Engineer: The target is a DUF2188 domain-containing protein from Bacilli, possibly just one domain of it: MADNKNSDDRNQYFQDRAGTDEANFHVVPNDEEGWAVKKEGEDEPELTTGSKSEAVDKAKEMAKEAGTMAIIHNDEGRIEDQENYRQ

The starting binder is a nanobody, numbered sequentially: QVQLQESGGGLVQAGGSLRLSCAASGNIFSGYDMGWYRQAPGKERELVAGITYRGTPVYADSVKGRFTISRDNAKNTVYLQMNSLKPEDTAVYYCAVIFLLGGRSGPEVDYWGQGTQVTVSS

Predicted complex (target, then binder):
């Protein structure tokens, strides 16, 4: 059953980048395992780890390969750092 | 770290215009999708207009044809030109960085400015 209560065009436009070659990679707090690397638009993290430095390294690696951005959040969820590999 | 500062709000008569500005700190603003949200008293915060990192705009139906979002990456600034204002546009307007971190729904991790009040008198 198609549920269209989220039929706002805004969500569709911003979702068009999600899960594509243009998606950014985020390091975010993860309740279960400390830190997660998440690609925009995907529910499953690329990596979960207790080591923030490992998550940061992985996010930067993936963002560099994709030519996008690594976005690093603090444990309150706010952006604290970023690395831009976009041309 | 990214910080957002809105300006340009105020009191205006119905049919009038205002231009909101959102200055973002940081030297890599150009890679972010940005948006303007608003929250009227007793209502949930809603996305009014968004603009992708490439400059492609999107608008809520209620403001299409009246509002125009734009960005100036050299100045790390997003603008919202609001024309033909109605009393229903009265709200606090927030600039935001937009991310899609979980599935299909709207952003799960938002970064907001402090907000700027827009009041439209009839």
């Amino acid at each position: 059953m198609a549920d269209n209560k989220n039929s706002d065009d805004r969500n569709q436009y911003f979702q068009d980048r999600a899960g594509t070659d243009e998606a950014n990679f985020h390091v975010v707090p993860n309740d279960e395992e400390g830190w997660a690397v998440k690609k925009e638009g995907e529910d499953e993290p690329e990596l979960t780890t207790g080591s923030k430095s490992e998550a940061v390294d992985k996010a930067k690696e993936m963002a560099k390969e994709a030519g996008t951005m690594a976005i690093i959040h603090n444990d309150e969820g706010r952006i604290e750092d970023q690395e831009n590999y976009r041309q | 770290q990214v910080q957002l500062q809105e300006s340009g709000g105020g009191l205006v008569q119905a049919g009038g215009s205002l231009r909101l500005s959102c200055a973002a700190s940081g030297n890599i603003f150009s890679g972010y999708d940005m948006g303007w949200y608003r929250q009227a008293p007793g209502k949930e915060r809603e996305l009014v207009a968004g603009i992708t990192y490439r400059g492609t705009p999107v608008y809520a139906d209620s403001v299409k044809g009246r509002f125009t979002i734009s960005r100036d990456n050299a100045k790390n600034t997003v603008y919202l030109q609001m024309n033909s204002l109605k009393p229903e546009d009265t709200a606090v307007y927030y600039c935001a960085v937009i991310f899609l971190l979980g599935g299909r729904s709207g952003p799960e991790v938002d970064y907001w400015g402090q907000g700027t009040q827009v009041t439209v008198s009839s």

Analyst: The structures and binding effects here, however plausible, are predicted rather than measured.

Engineer: What does N27I in the binder's CDR1 do?

Analyst: It far outperforms the starting design in silico and becomes the running best. Asparagine had no stable contact, whereas isoleucine packs against target Q82. The pose shifts, and the backbones of binder G26 and I28 hydrogen-bond to Q82, so the nonpolar side chain may help seat the loop.

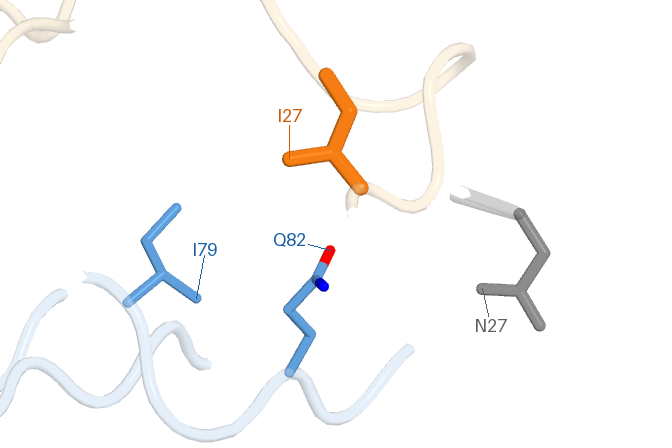
N27I near target I79 and Q82, with the old binder overlaid on the new pose: old side chain gray, new orange, target residues blue. Only one of the repeated predictions is pictured each time, with dashes for its possible hydrogen bonds; the text goes by what most predictions agree on, which may be fewer bonds.

Engineer: Next is Y32I/L101Y, in CDR1 and CDR3.

Analyst: The pair underperforms badly in silico. Binder Y32 lay against target M69, I71, I79 and Q82, hydrogen-bonding to the last; isoleucine only grazes M69 and Q82. Binder Y101 trades target E40 for V28, and the pose moves. Either substitution could be responsible.

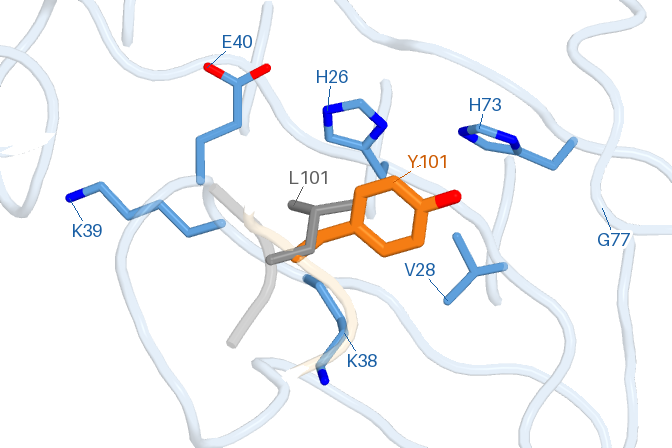
L101Y with target H26, V28, K38 and E40.

Engineer: And Y32S alone?

Analyst: In silico, it underperforms the running best. Serine makes no lasting contact with the target patch around M69 and I71, and the binder shifts. Leaving that greasy surface uncovered may contribute in this setting.

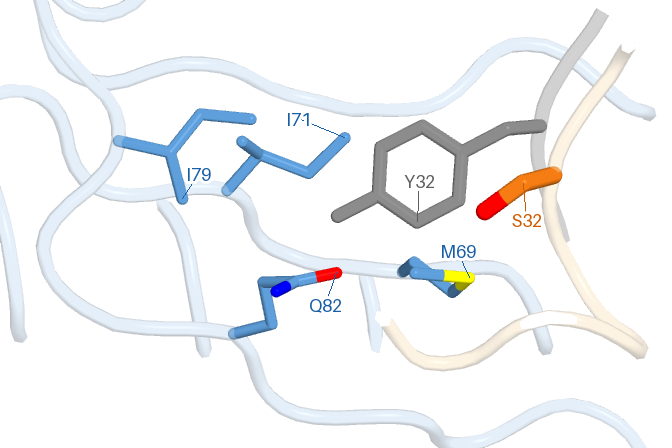
Y32S with target M69, I71, I79 and Q82.

Engineer: What about I27D/I28T in CDR1?

Analyst: That underperforms by a wide margin in silico. Binder D27 still touches target Q82, but T28 keeps only its backbone hydrogen bond there, losing the packing on M69 and Q82. Binder G26 also loses its bond to Q82. Together, these polar side chains seem a poor fit.

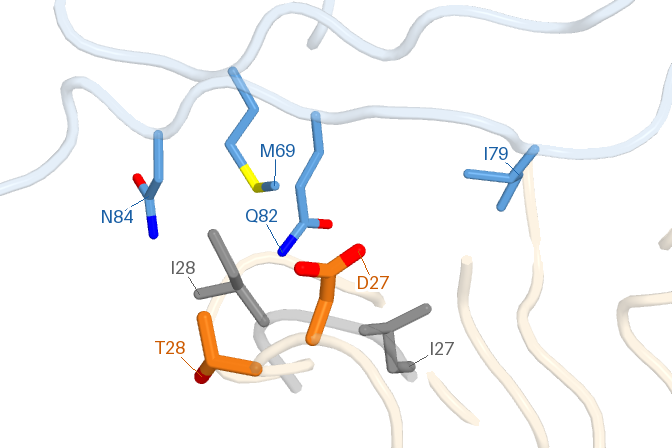
I27D/I28T with target M69, I79, Q82 and N84.

Engineer: How does Y53R/G102T, in CDR2 and CDR3, fare?

Analyst: It outperforms in silico and becomes the running best. Binder Y53 hydrogen-bonded to target E22 and R86. Arginine instead forms a salt bridge with target E40 and bonds to N24 and the E22 backbone, despite the like-charged R17 nearby. Binder T102 adds hydrogen bonds to target D43 and the E42 backbone, and in the shifted pose binder S30 takes up target R86. Both substitutions plausibly suit this acidic surface.

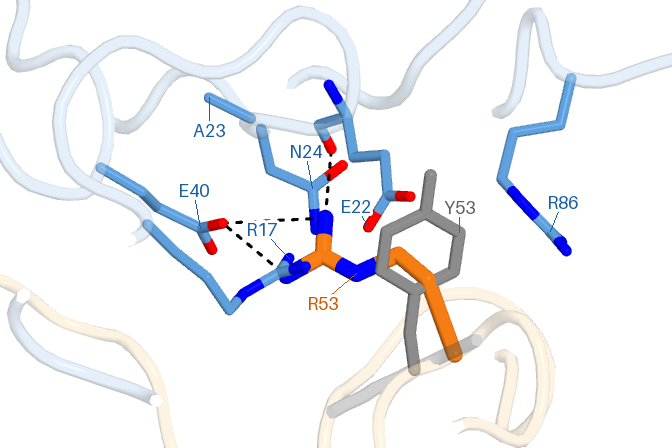
Y53R with target R17, E22, N24, E40 and R86.

Engineer: What happens with P107N in CDR3?

Analyst: It ties with the running best in silico. Asparagine keeps proline's contact with target P29 and drops E76, so the rigid ring appears dispensable.

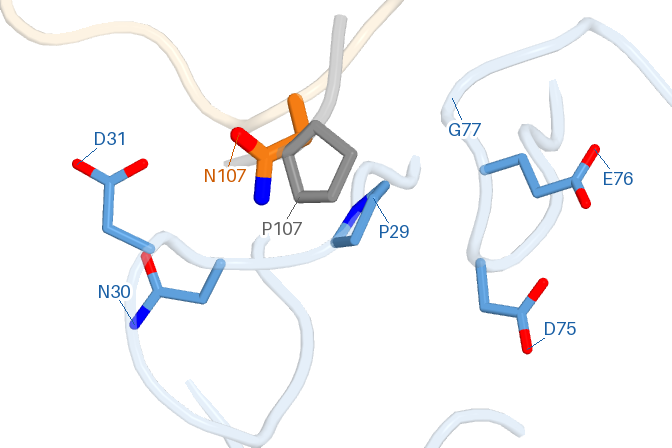
P107N with target P29 and E76.

Engineer: And Y32L/T52A, in CDR1 and CDR2?

Analyst: The in silico result is about level. Binder L32 retains only target M69, while A52 loses threonine's packing on target Y13. As the pose adjusts, binder Y37 bonds to target N11 and binder V58 meets target R17 and A18, perhaps compensating.

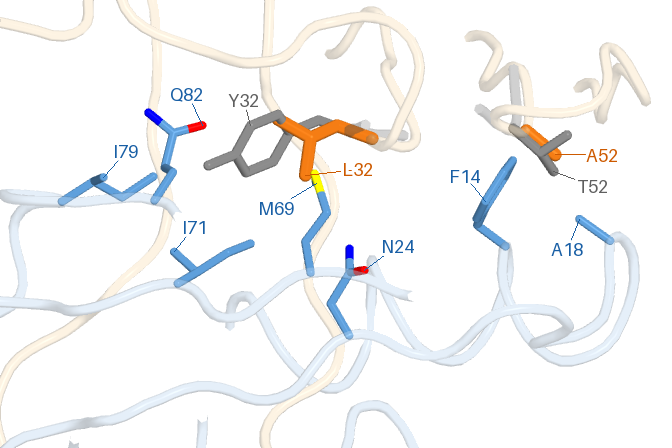
Y32L/T52A with target F14, A18, M69 and I71.

Engineer: What about Y59T in CDR2?

Analyst: Little changes in silico. Neither side chain holds a contact with the target.

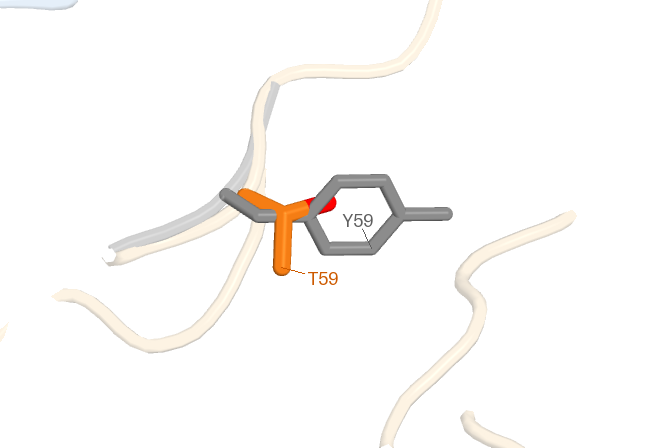
Y59T, with no target residue close enough to draw.

Engineer: And its neighbor, V58L?

Analyst: It performs much like the running best in silico. Leucine keeps valine's packing on target Y13 and F14 and also reaches R10, without evident benefit.

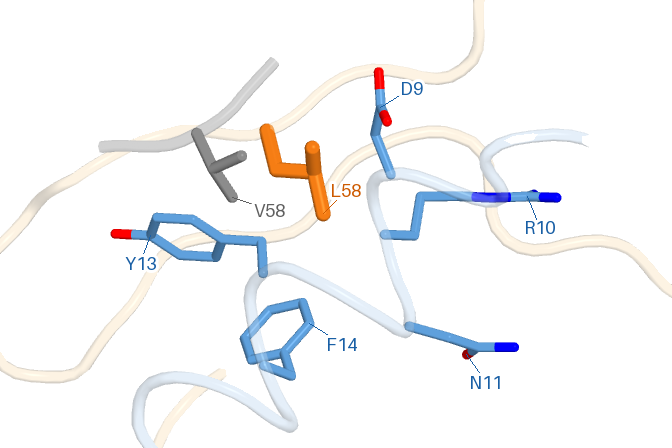
V58L with target R10, Y13 and F14.

Engineer: Back in CDR1, what does Y32V do?

Analyst: It holds even in silico, although valine only brushes target N24 and M69, giving up tyrosine's packing and its bond to Q82. The contacts don't explain why valine is tolerated when serine was not, but the surrounding design has changed since that round.

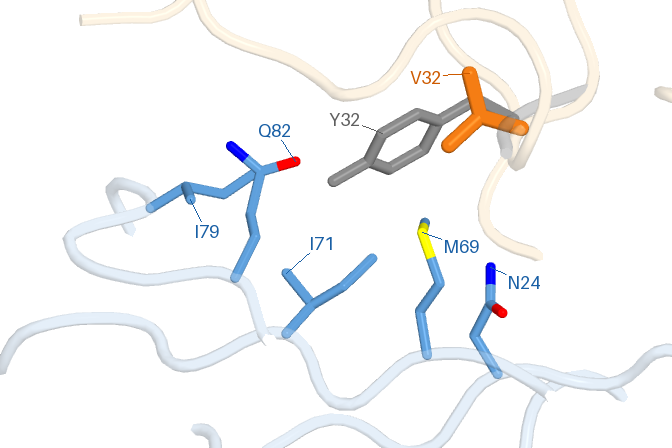
Y32V with target N24, M69, I71 and Q82.

Engineer: Next comes Y59G/S105E, in CDR2 and CDR3.

Analyst: There is no real difference in silico. Binder position 59 stays clear of the target. Binder E105 swaps serine's backbone hydrogen bond with target D31 for packing against K38, with no salt bridge. The Y53R/G102T design remains the running best.

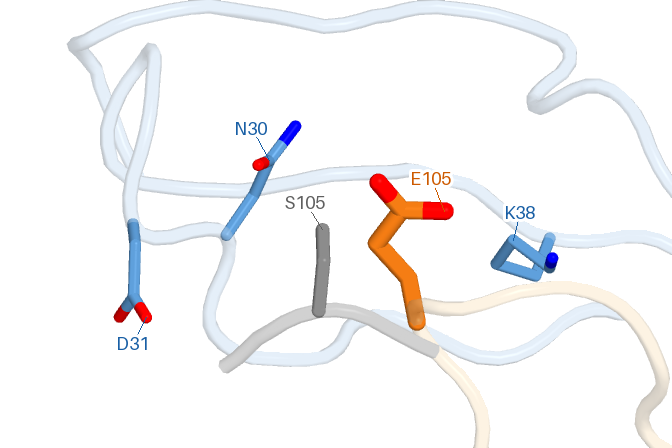
S105E with target N30, D31 and K38.

Engineer: What about I98E/F99L in CDR3?

Analyst: This pair outperforms the running best in silico and replaces it. Binder E98 preserves isoleucine's packing on target F14 and adds a salt bridge to R10. Binder L99 keeps target H26 but loses phenylalanine's contact with I79. The charge pairing is a plausible cause, though the substitutions arrive together.

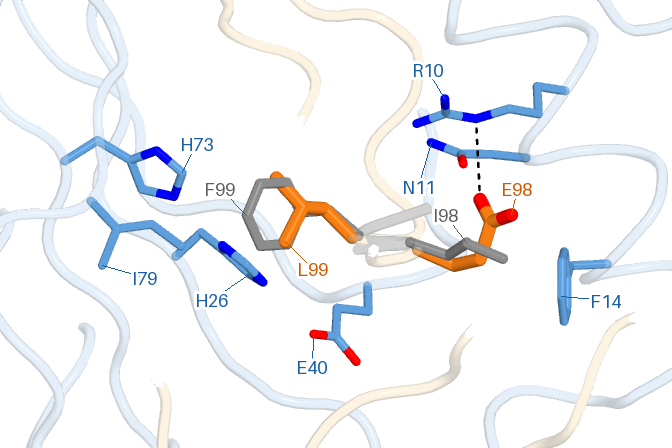
I98E/F99L with target R10, F14, H26 and I79.

Engineer: How does G31R in CDR1 fare?

Analyst: It underperforms sharply in silico. Glycine's backbone bonded to target N24; arginine instead lies against N84 and R86, bonding to the R86 backbone. The pose moves, binder I27 and I28 lose packing on target Q82 and M69 respectively, and binder R53 nears target R86. Bulk and charge repulsion probably unsettle the loop.

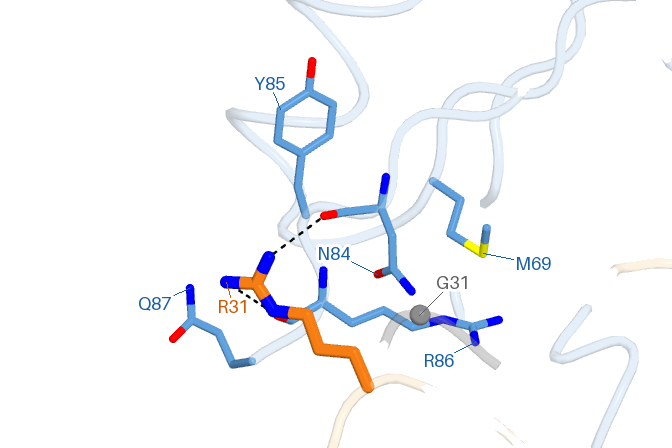
G31R with target M69, N84 and R86.

Engineer: And E108L in CDR3?

Analyst: The two are comparable in silico. Glutamate skimmed target E76 and G77, while leucine packs on V28, a nonpolar contact that brings no clear gain.

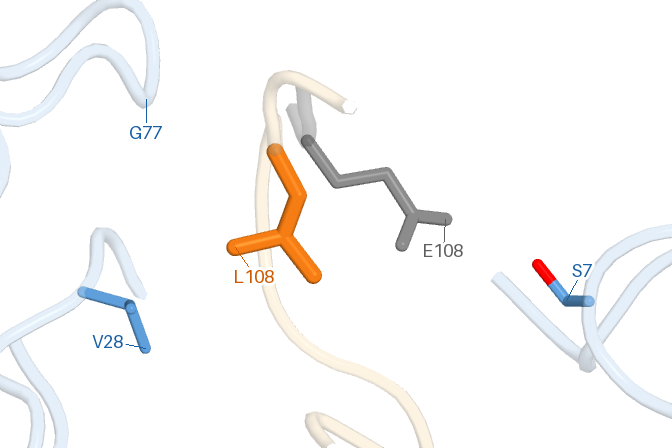
E108L with target V28 and G77.

Engineer: What does R53Y/L101Y, in CDR2 and CDR3, do?

Analyst: In silico, the combination underperforms. Binder Y53 regains its bonds to target E22 and R86, but the bridge to E40 disappears, as do binder S30's bonds to R86. Binder Y101 extends from target H26 to V28, K38 and H73. Wider contact does not ensure a better design, though the blame cannot be divided.

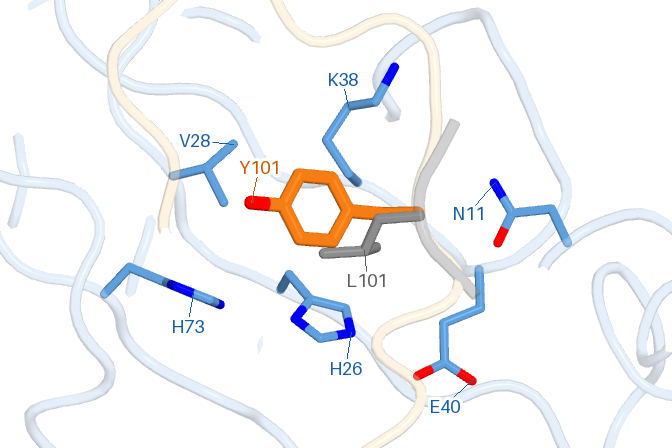
L101Y with target H26, V28, K38 and H73.

Engineer: And I51F/G103A, in the same loops?

Analyst: It heavily underperforms in silico. Binder F51 just reaches target F14, where isoleucine had no contact, and A103 skims target K38 and D43 as glycine did. The pose shifts and CDR1 loses contacts with target M69, Q82 and R86. The local contacts explain little; added bulk may distort the loops.

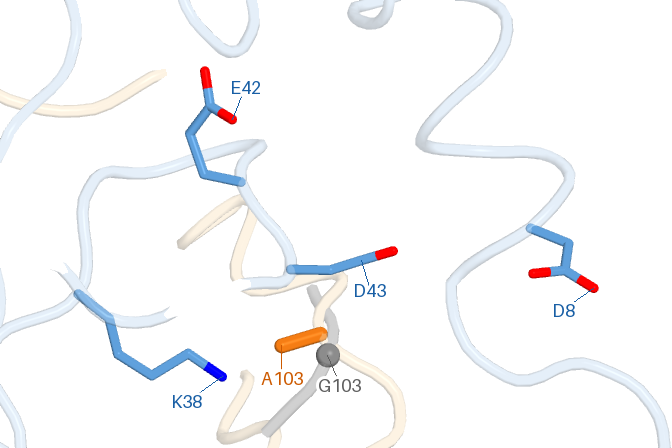
G103A with target K38, E42 and D43.

Engineer: What about R53Y/E98L, also in CDR2 and CDR3?

Analyst: A large drop follows: it underperforms in silico. Binder Y53 again bonds to target E22 and R86, and L98 still packs on target F14, but the salt bridges to E40 and R10 are both gone. That suggests complementary charge matters, without isolating either bridge.

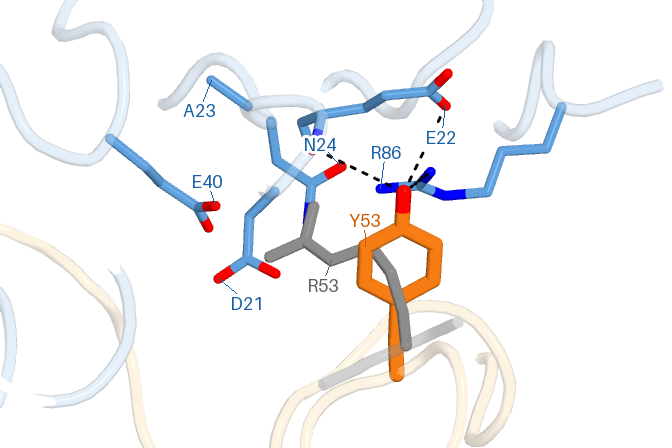
R53Y with target E22, E40 and R86.

Engineer: And T102V in CDR3?

Analyst: It matches the running best in silico, so threonine stays. Valine keeps the backbone bond to target K38 and replaces the hydrogen bond to D43 with packing on Q15, G41 and D43. The hydroxyl appears optional.

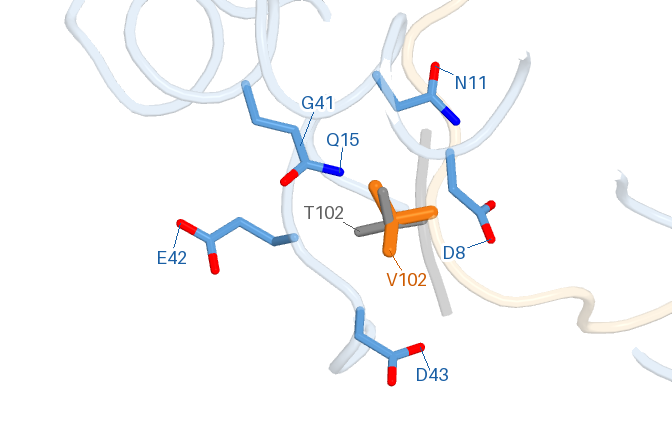
T102V with target Q15, G41 and D43.

Engineer: Which design comes out best overall?

Analyst: The one carrying N27I/Y53R/I98E/F99L/G102T, which far outperforms the start in silico and has a confidently predicted interface: QVQLQESGGGLVQAGGSLRLSCAASGIIFSGYDMGWYRQAPGKERELVAGITRRGTPVYADSVKGRFTISRDNAKNTVYLQMNSLKPEDTAVYYCAVELLLTGRSGPEVDYWGQGTQVTVSS

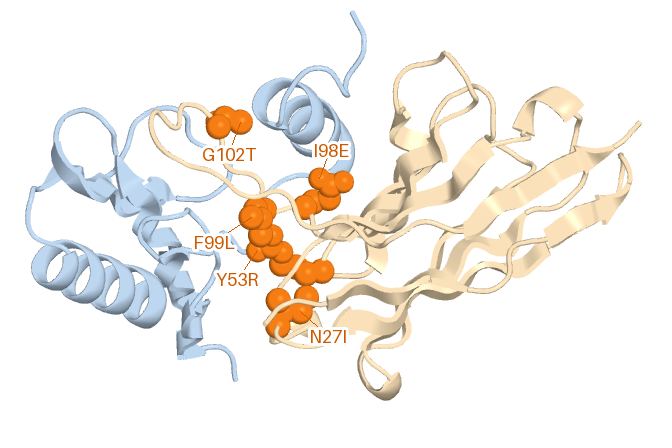
The final complex, with the target pale blue, the binder pale orange and side chains that differ from the start as orange spheres.

Engineer: So what does this target want from a binder?

Analyst: The predictions favor nonpolar side chains at binder 27 and 28, against target Q82 and M69, with CDR1 backbone bonds to Q82. They favor complementary charges, though these only changed alongside other substitutions: binder R53 facing target E40, and binder E98 facing target R10. Binder R54 also pairs with target D21 and E22. In CDR3, binder L99 and L101 cover target H26, L100 rests on target F14, and threonine or valine serves at 102.

Binder positions 58, 59, 105, 107 and 108 tolerate the changes tried. At 32, tyrosine covers target M69 and I71, though valine suffices in a later design. The predictions argue against serine there, arginine at 31, and the pairs I27D/I28T and I51F/G103A. They also disfavor every combination tried that includes L101Y or restores tyrosine at 53.